Biochemist: The target is a glyoxalase from Imperialibacter, and the binder is a 90-residue minibinder.

Target sequence: MKHIFSILAASLIFCAGSFAQSAQKLPPLSFDHYALYVKDMNVSAKFYMKALGLKEMDCPIKDGRHRWFYLGNGQELHIIQGDNSKIQMEKNMHICLHTTDIKPYMKHLNEVGIPFESWQGKPGESNVRIDGASQIYIVDPDGYWVEINDANTK

Starting design: MSALDEFFEMAMRGASKEELRRFLDEHAEELGQEGKFAIKAALNADMPAEVYPKLKELGRKADEAHKKNPNGTRELQIEQARLIAEFEER

Predicted structure:
Amino acid sequence: MKHIFSILAASLIFCAGSFAQSAQKLPPLSFDHYALYVKDMNVSAKFYMKALGLKEMDCPIKDGRHRWFYLGNGQELHIIQGDNSKIQMEKNMHICLHTTDIKPYMKHLNEVGIPFESWQGKPGESNVRIDGASQIYIVDPDGYWVEINDANTK
Amino acid sequence: MSALDEFFEMAMRGASKEELRRFLDEHAEELGQEGKFAIKAALNADMPAEVYPKLKELGRKADEAHKKNPNGTRELQIEQARLIAEFEER
Repeated sequence: MKHIFSILAASLIFCAGSFAQSAQKLPPLSFDHYALYVKDMNVSAKFYMKALGLKEMDCPIKDGRHRWFYLGNGQELHIIQGDNSKIQMEKNMHICLHTTDIKPYMKHLNEVGIPFESWQGKPGESNVRIDGASQIYIVDPDGYWVEINDANTK
Repeated sequence: MSALDEFFEMAMRGASKEELRRFLDEHAEELGQEGKFAIKAALNADMPAEVYPKLKELGRKADEAHKKNPNGTRELQIEQARLIAEFEER
């Protein structure tokens, strides 16, 4: 009887405490998609397919301005066409894509002649971050920076 | 005449891809990395020959910019990415 009450009381207090305090706690978030605002969605789509091997998915929005791509783990890249002439691109602002090994990407980008560089701007090189991840950067047809890294890979 | 100029002259004259790849292998030490990217785009991106002068100039200017300022090639990289995307699908 003490064990049953202790388990139920602890479960009820924990659940009631969590829900009573969940007005002050928000449910967890996870990454869903990244959207790029681009000048020509067909040029951008060809770039991402050629540079990164992305697979296109069916887009439920049928207004002729959207093309969507799988990024893995249920995450997506959305290409949205419009006038982006007032956007200023900056290397500190980049989409970051994880892979288990960046060397196949470096080999591929070299083979197709798509420039890539280290964070420091050294062409054809990667660099190692202070946390041990290797990374490279590319620039898309609109000037958006894309990072590819192997963070959290052993 | 630079190795980059010579590559694109050979390509414009209709040299085979095998001859062009051999030239690249033999002259790799004479080329900057951005020139190599331009050559690889010409070889592997199925571009029409009318864009080769622009590709060459982008690679040459990017290599020159790196000698003066290692971060000075972004606009050239963007233009090359656009060229590759525009002509690969066609």

How does the binder sit?

Structural biologist: Mainly on two helices. Its helix 3 lies against target N110 to F116, P123 and G124, while its helix 5 runs from target W145 and P141 across to F47 and K50. All structures and binding effects here are computed, not measured.

Biochemist: Binder F37, in helix 3, rests against target N110, G113, I114, P115, F116 and G124. Does F37V reduce affinity?

Structural biologist: Yes, predicted affinity falls, so F37 stays. The mutant has no reliable bound arrangement to inspect, but short, branched valine probably covers too little of this patch.

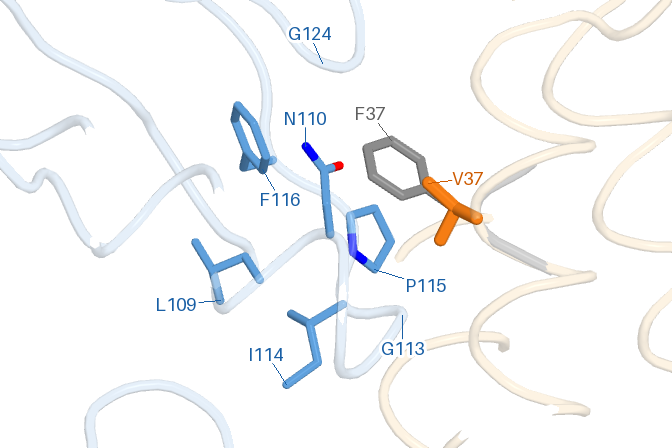
F37V, old side chain gray and new orange, with target residues including N110, I114, P115 and F116 in blue. Only one of the repeated predictions is pictured each time, with dashes for its possible hydrogen bonds; the text counts only contacts that most of the models share.

Biochemist: Binder A45, in a loop, only grazes target K50. Which way does binding move with A45N?

Structural biologist: Upward in the prediction, making this the running best. Asparagine hydrogen-bonds to target K50 and the backbone of target V112, so its amide seems to reach polar partners that a methyl group cannot use.

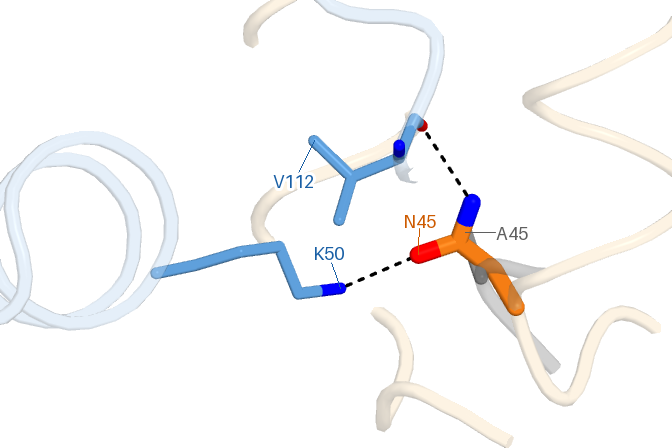
A45N with target K50 and V112.

Biochemist: Binder I78, in helix 5, lies against target V139, P141 and G143. With I78A, would the complex be more or less stable?

Structural biologist: More stable, as modelled, and I78A is carried forward. Alanine merely brushes that patch. Meanwhile binder R74 trades packing against target G143 for M89, binder Q77 reaches target V139, and binder E88 forms a salt bridge with target K50. The helix may be settling differently.

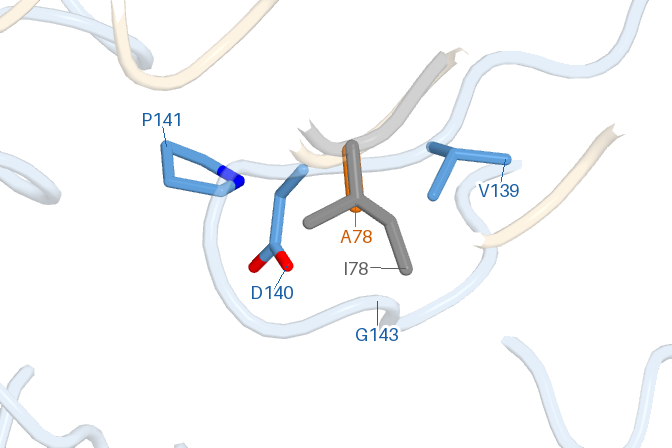
I78A with target V139, D140, P141 and G143.

Biochemist: Besides that salt bridge, binder loop residue E88 leans on target K50 and makes a backbone hydrogen bond to target K46. How does E88S affect affinity?

Structural biologist: Predicted affinity increases greatly, giving a new running best. Serine keeps only the packing, and the backbone of binder R90 gains a hydrogen bond to target K50. A small, neutral residue may let the binder's tail fit better.

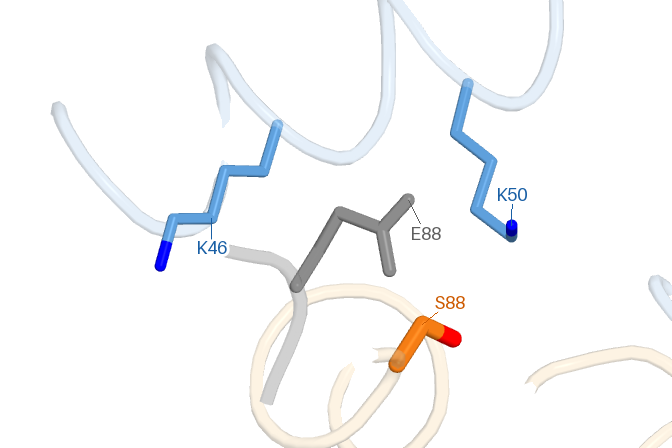
E88S with target K46 and K50.

Biochemist: Binder K40, in helix 3, pairs with the negative charge of target E111, and binder I84, in helix 5, touches target K50 and I114. Would K40H+I84M leave binding unaffected?

Structural biologist: No, binding is expected to drop, and neither is kept. Histidine gives up the salt bridge for a hydrogen bond to the backbone of target N110, while methionine keeps isoleucine's partners. The lost charge pair is a plausible cause, but the mutations aren't separated.

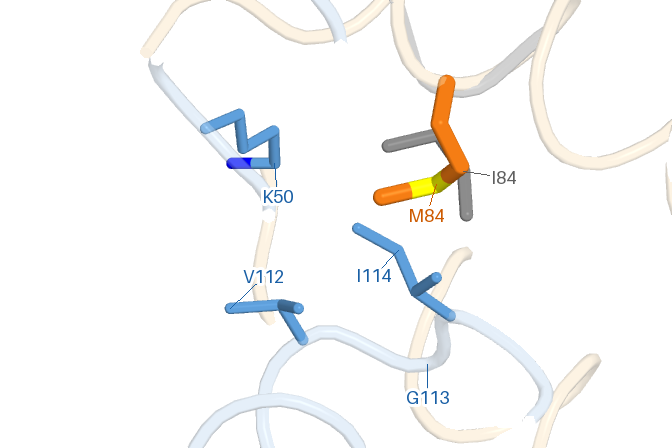
I84M with target K50, V112, G113 and I114.

Biochemist: Binder Q33, in helix 3, meets target P123 and G124, and binder I84 still meets target K50 and I114. Does Q33S+I84W reduce affinity?

Structural biologist: Yes, sharply in the prediction, so the running best stands. Serine loses target G124. Tryptophan adds target F47, A51 and V112, but binder N45 loses its hydrogen bond to target K50. The bulky ring may disturb its neighbours, though either mutation could be responsible.

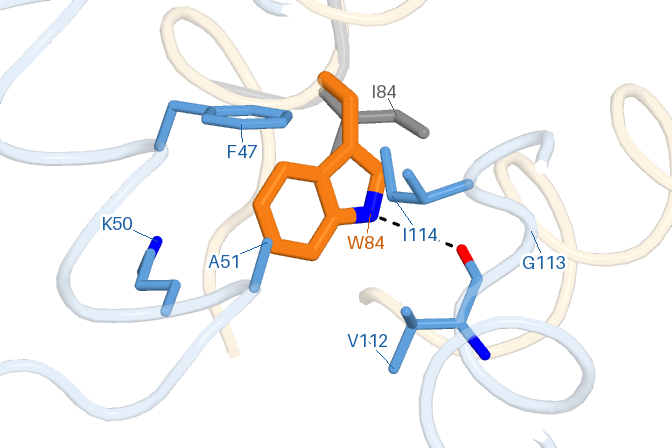
I84W with target F47, K50, A51, V112 and I114.

Biochemist: Binder R82, in helix 5, sits against target V43 and P141. In which direction does R82I shift binding?

Structural biologist: There is no clear predicted shift, and R82 stays. Isoleucine retains target P141, suggesting that the positive charge is dispensable. Binder R90 loses its bond to target K50 without evident cost.

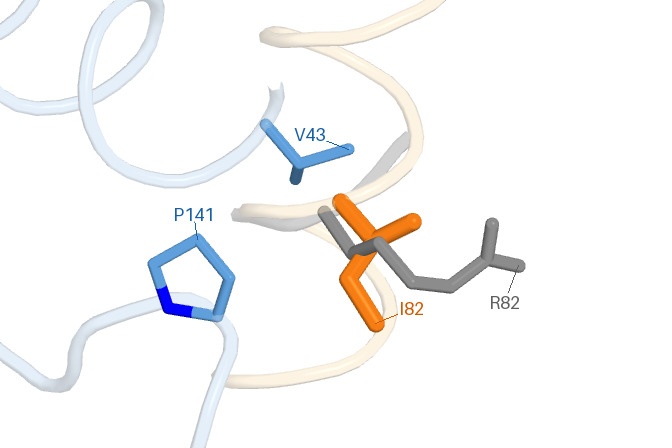
R82I with target V43 and P141.

Biochemist: Binder N71, in a loop, skims target K91, E117, W119, Q120 and G121. Would N71S make the complex more or less stable?

Structural biologist: About equally stable, as computed, and it isn't adopted. Serine makes no lasting target contact, so this position probably contributes little.

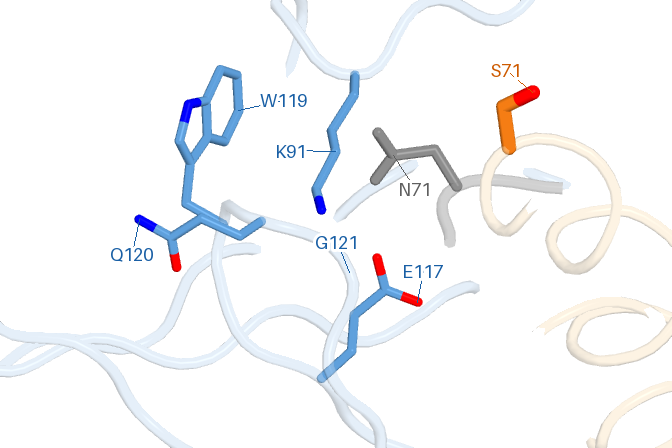
N71S with target K91, E117, W119, Q120 and G121.

Biochemist: Binder S88 rests on target K50. What does S88D do to affinity?

Structural biologist: Modelled affinity decreases, so serine remains. Aspartate forms a salt bridge with target K50, while binder R90 loses its bond to that lysine. Both acidic residues thus trail serine despite pairing charges. The tail may prefer a neutral residue here; the lost bond is an incomplete explanation, since R82I lost it harmlessly.

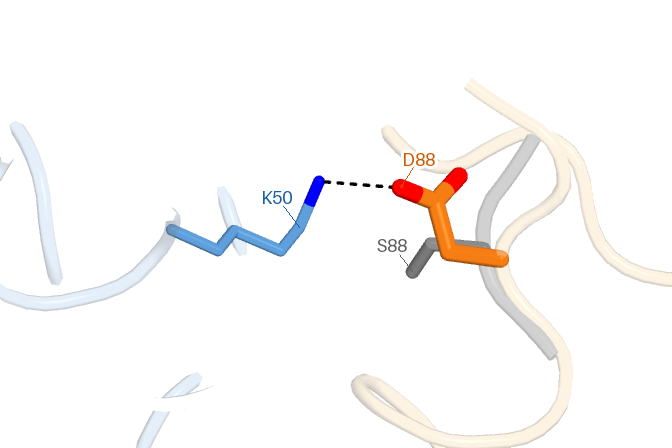
S88D with target K50.

Biochemist: Binder K40 has its salt bridge to target E111, and binder A81, in helix 5, nestles against target F47 and P141. Is it true that K40Y+A81W leaves binding unaffected?

Structural biologist: No, predicted binding drops steeply, and both are set aside. No dependable placement emerges. Tyrosine removes the positive charge, and tryptophan may not fit where alanine did, but their shares are unknown.

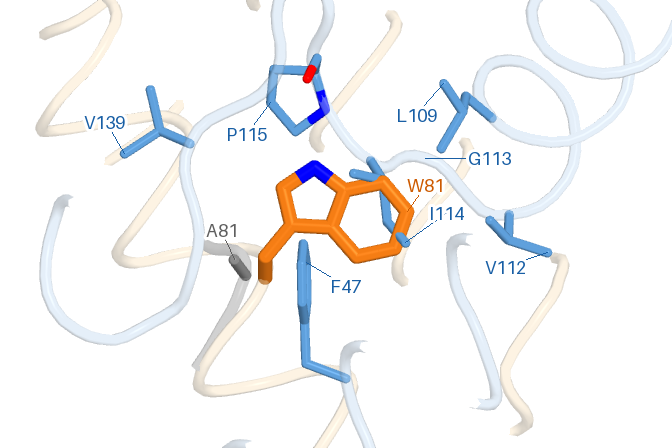
A81W, laid onto the earlier design's pose, with target F47, L109, I114, P115 and V139.

Biochemist: Binder F37 still covers target N110, G113 to F116, and G124. Does F37L reduce affinity?

Structural biologist: No, predicted affinity is about the same, and F37 is retained. Leucine holds target N110, G113 and P115, while binder Q33 gains a hydrogen bond to target N110 and binder I84 reaches target G113. Given the valine result, hydrophobic reach seems to matter more than aromaticity.

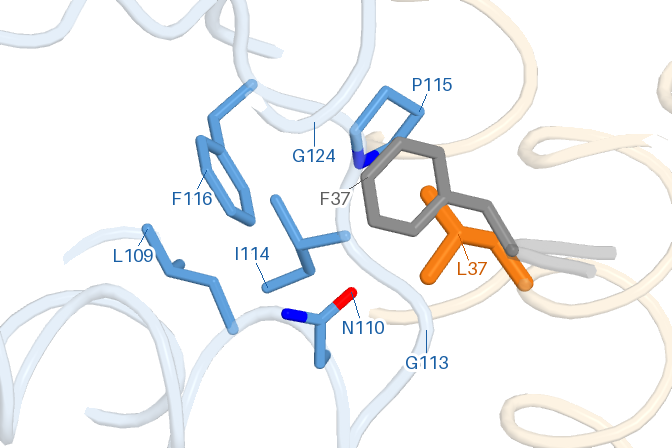
F37L with target N110, G113, I114, P115 and F116.

Biochemist: Binder Q80, in helix 5, shares target P115 with binder F37 and hydrogen-bonds to the backbone of target G113. Which way does binding go with F37R+Q80L?

Structural biologist: Far downward in the prediction, so neither carries forward. Arginine hydrogen-bonds to target N110 but packs only against target P115, and leucine cannot make glutamine's hydrogen bond. Lost nonpolar coverage and a lost polar anchor could both contribute.

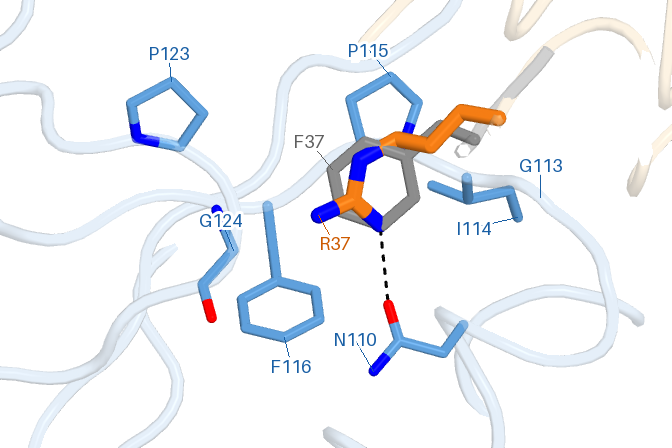
F37R with target N110, G113, I114, P115 and F116.

Biochemist: Take binder K40 alone, with its salt bridge to target E111. Would K40R give a more or less stable complex?

Structural biologist: The modelled complex is about equally stable, and lysine stays. Arginine hydrogen-bonds to target N110 and lies against target E111. The salt bridge itself therefore seems replaceable, at least by another long, positive side chain.

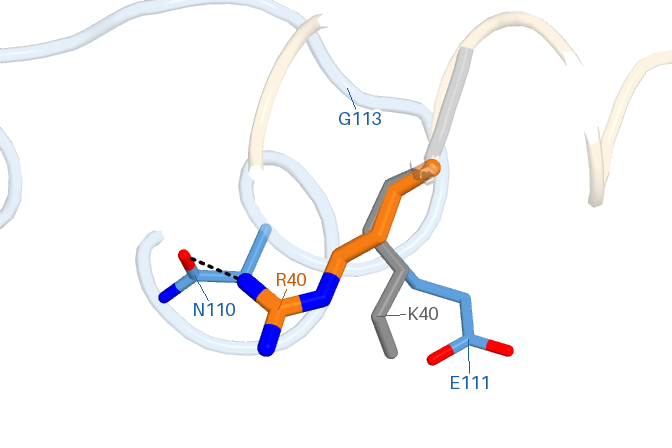
K40R with target N110, E111 and G113.

Biochemist: Binder E34, in helix 3, touches target P123, and binder S88 touches target K50. What is the effect of E34V+S88E on affinity?

Structural biologist: Computed affinity decreases greatly, leaving the running best unchanged. Valine keeps target P123, glutamate hardly reaches target K46 and K50, and binder R90 loses its bond to that K50. Undoing the favorable E88S probably hurts, though valine may too.

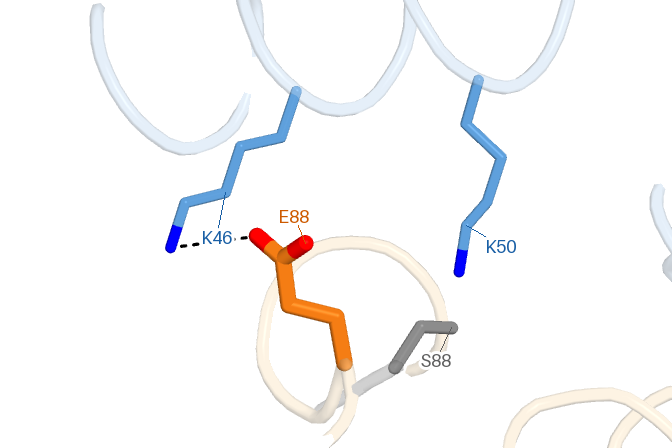
S88E with target K46 and K50.

Biochemist: Binder E34 meets target P123, while binder A78 only brushes target V139, D140, P141 and G143. Would E34Y+A78I leave binding unaffected?

Structural biologist: No, predicted binding rises, and this becomes the running best. Tyrosine spans target P115 and P123, isoleucine regains its original packing, and binder H66 adds a hydrogen bond to the backbone of target G121. Aromatic rings sit well on prolines, and alanine earlier beat isoleucine, so tyrosine is a tempting explanation, but no mutant isolates it.

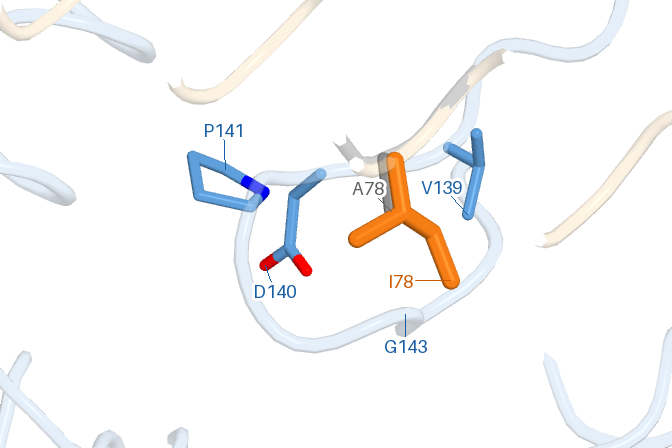
A78I with target V139, D140, P141 and G143.

Biochemist: Which design ranks best overall?

Structural biologist: The one carrying E34Y+A45N+E88S, with position 78 back at isoleucine. It is predicted to bind far better than the start, with a confidently modelled interface.

Its sequence: MSALDEFFEMAMRGASKEELRRFLDEHAEELGQYGKFAIKAALNNDMPAEVYPKLKELGRKADEAHKKNPNGTRELQIEQARLIAEFSER

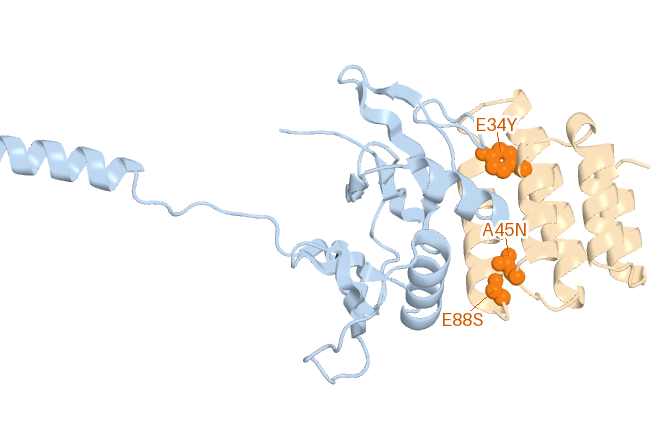
The whole final complex, target pale blue and binder pale orange, with binder Y34, N45 and S88 as orange spheres.

Biochemist: So what does this target want from a binder?

Structural biologist: The predictions favor nonpolar cover around target P115 and P123, flanked by hydrogen bonds to the target's backbone. On the binder, that means phenylalanine or leucine at 37, lysine or arginine at 40 beside target E111, and tyrosine at 34 together with isoleucine at 78. Near target K50, they favor asparagine at binder position 45 and small, neutral serine at 88.

Binder N44, R74, Q77 and Q80 supply further modelled hydrogen bonds, and binder A81 and I84 supply packing, though none was changed alone. Binder positions 71 and 82 look tolerant.

The predictions argue against valine at 37 and acidic residues at 88, however inviting the salt bridge. Less certainly, because these came in pairs, they also disfavor arginine at 37, histidine or tyrosine at 40, leucine at 80, and tryptophan at 81 or 84.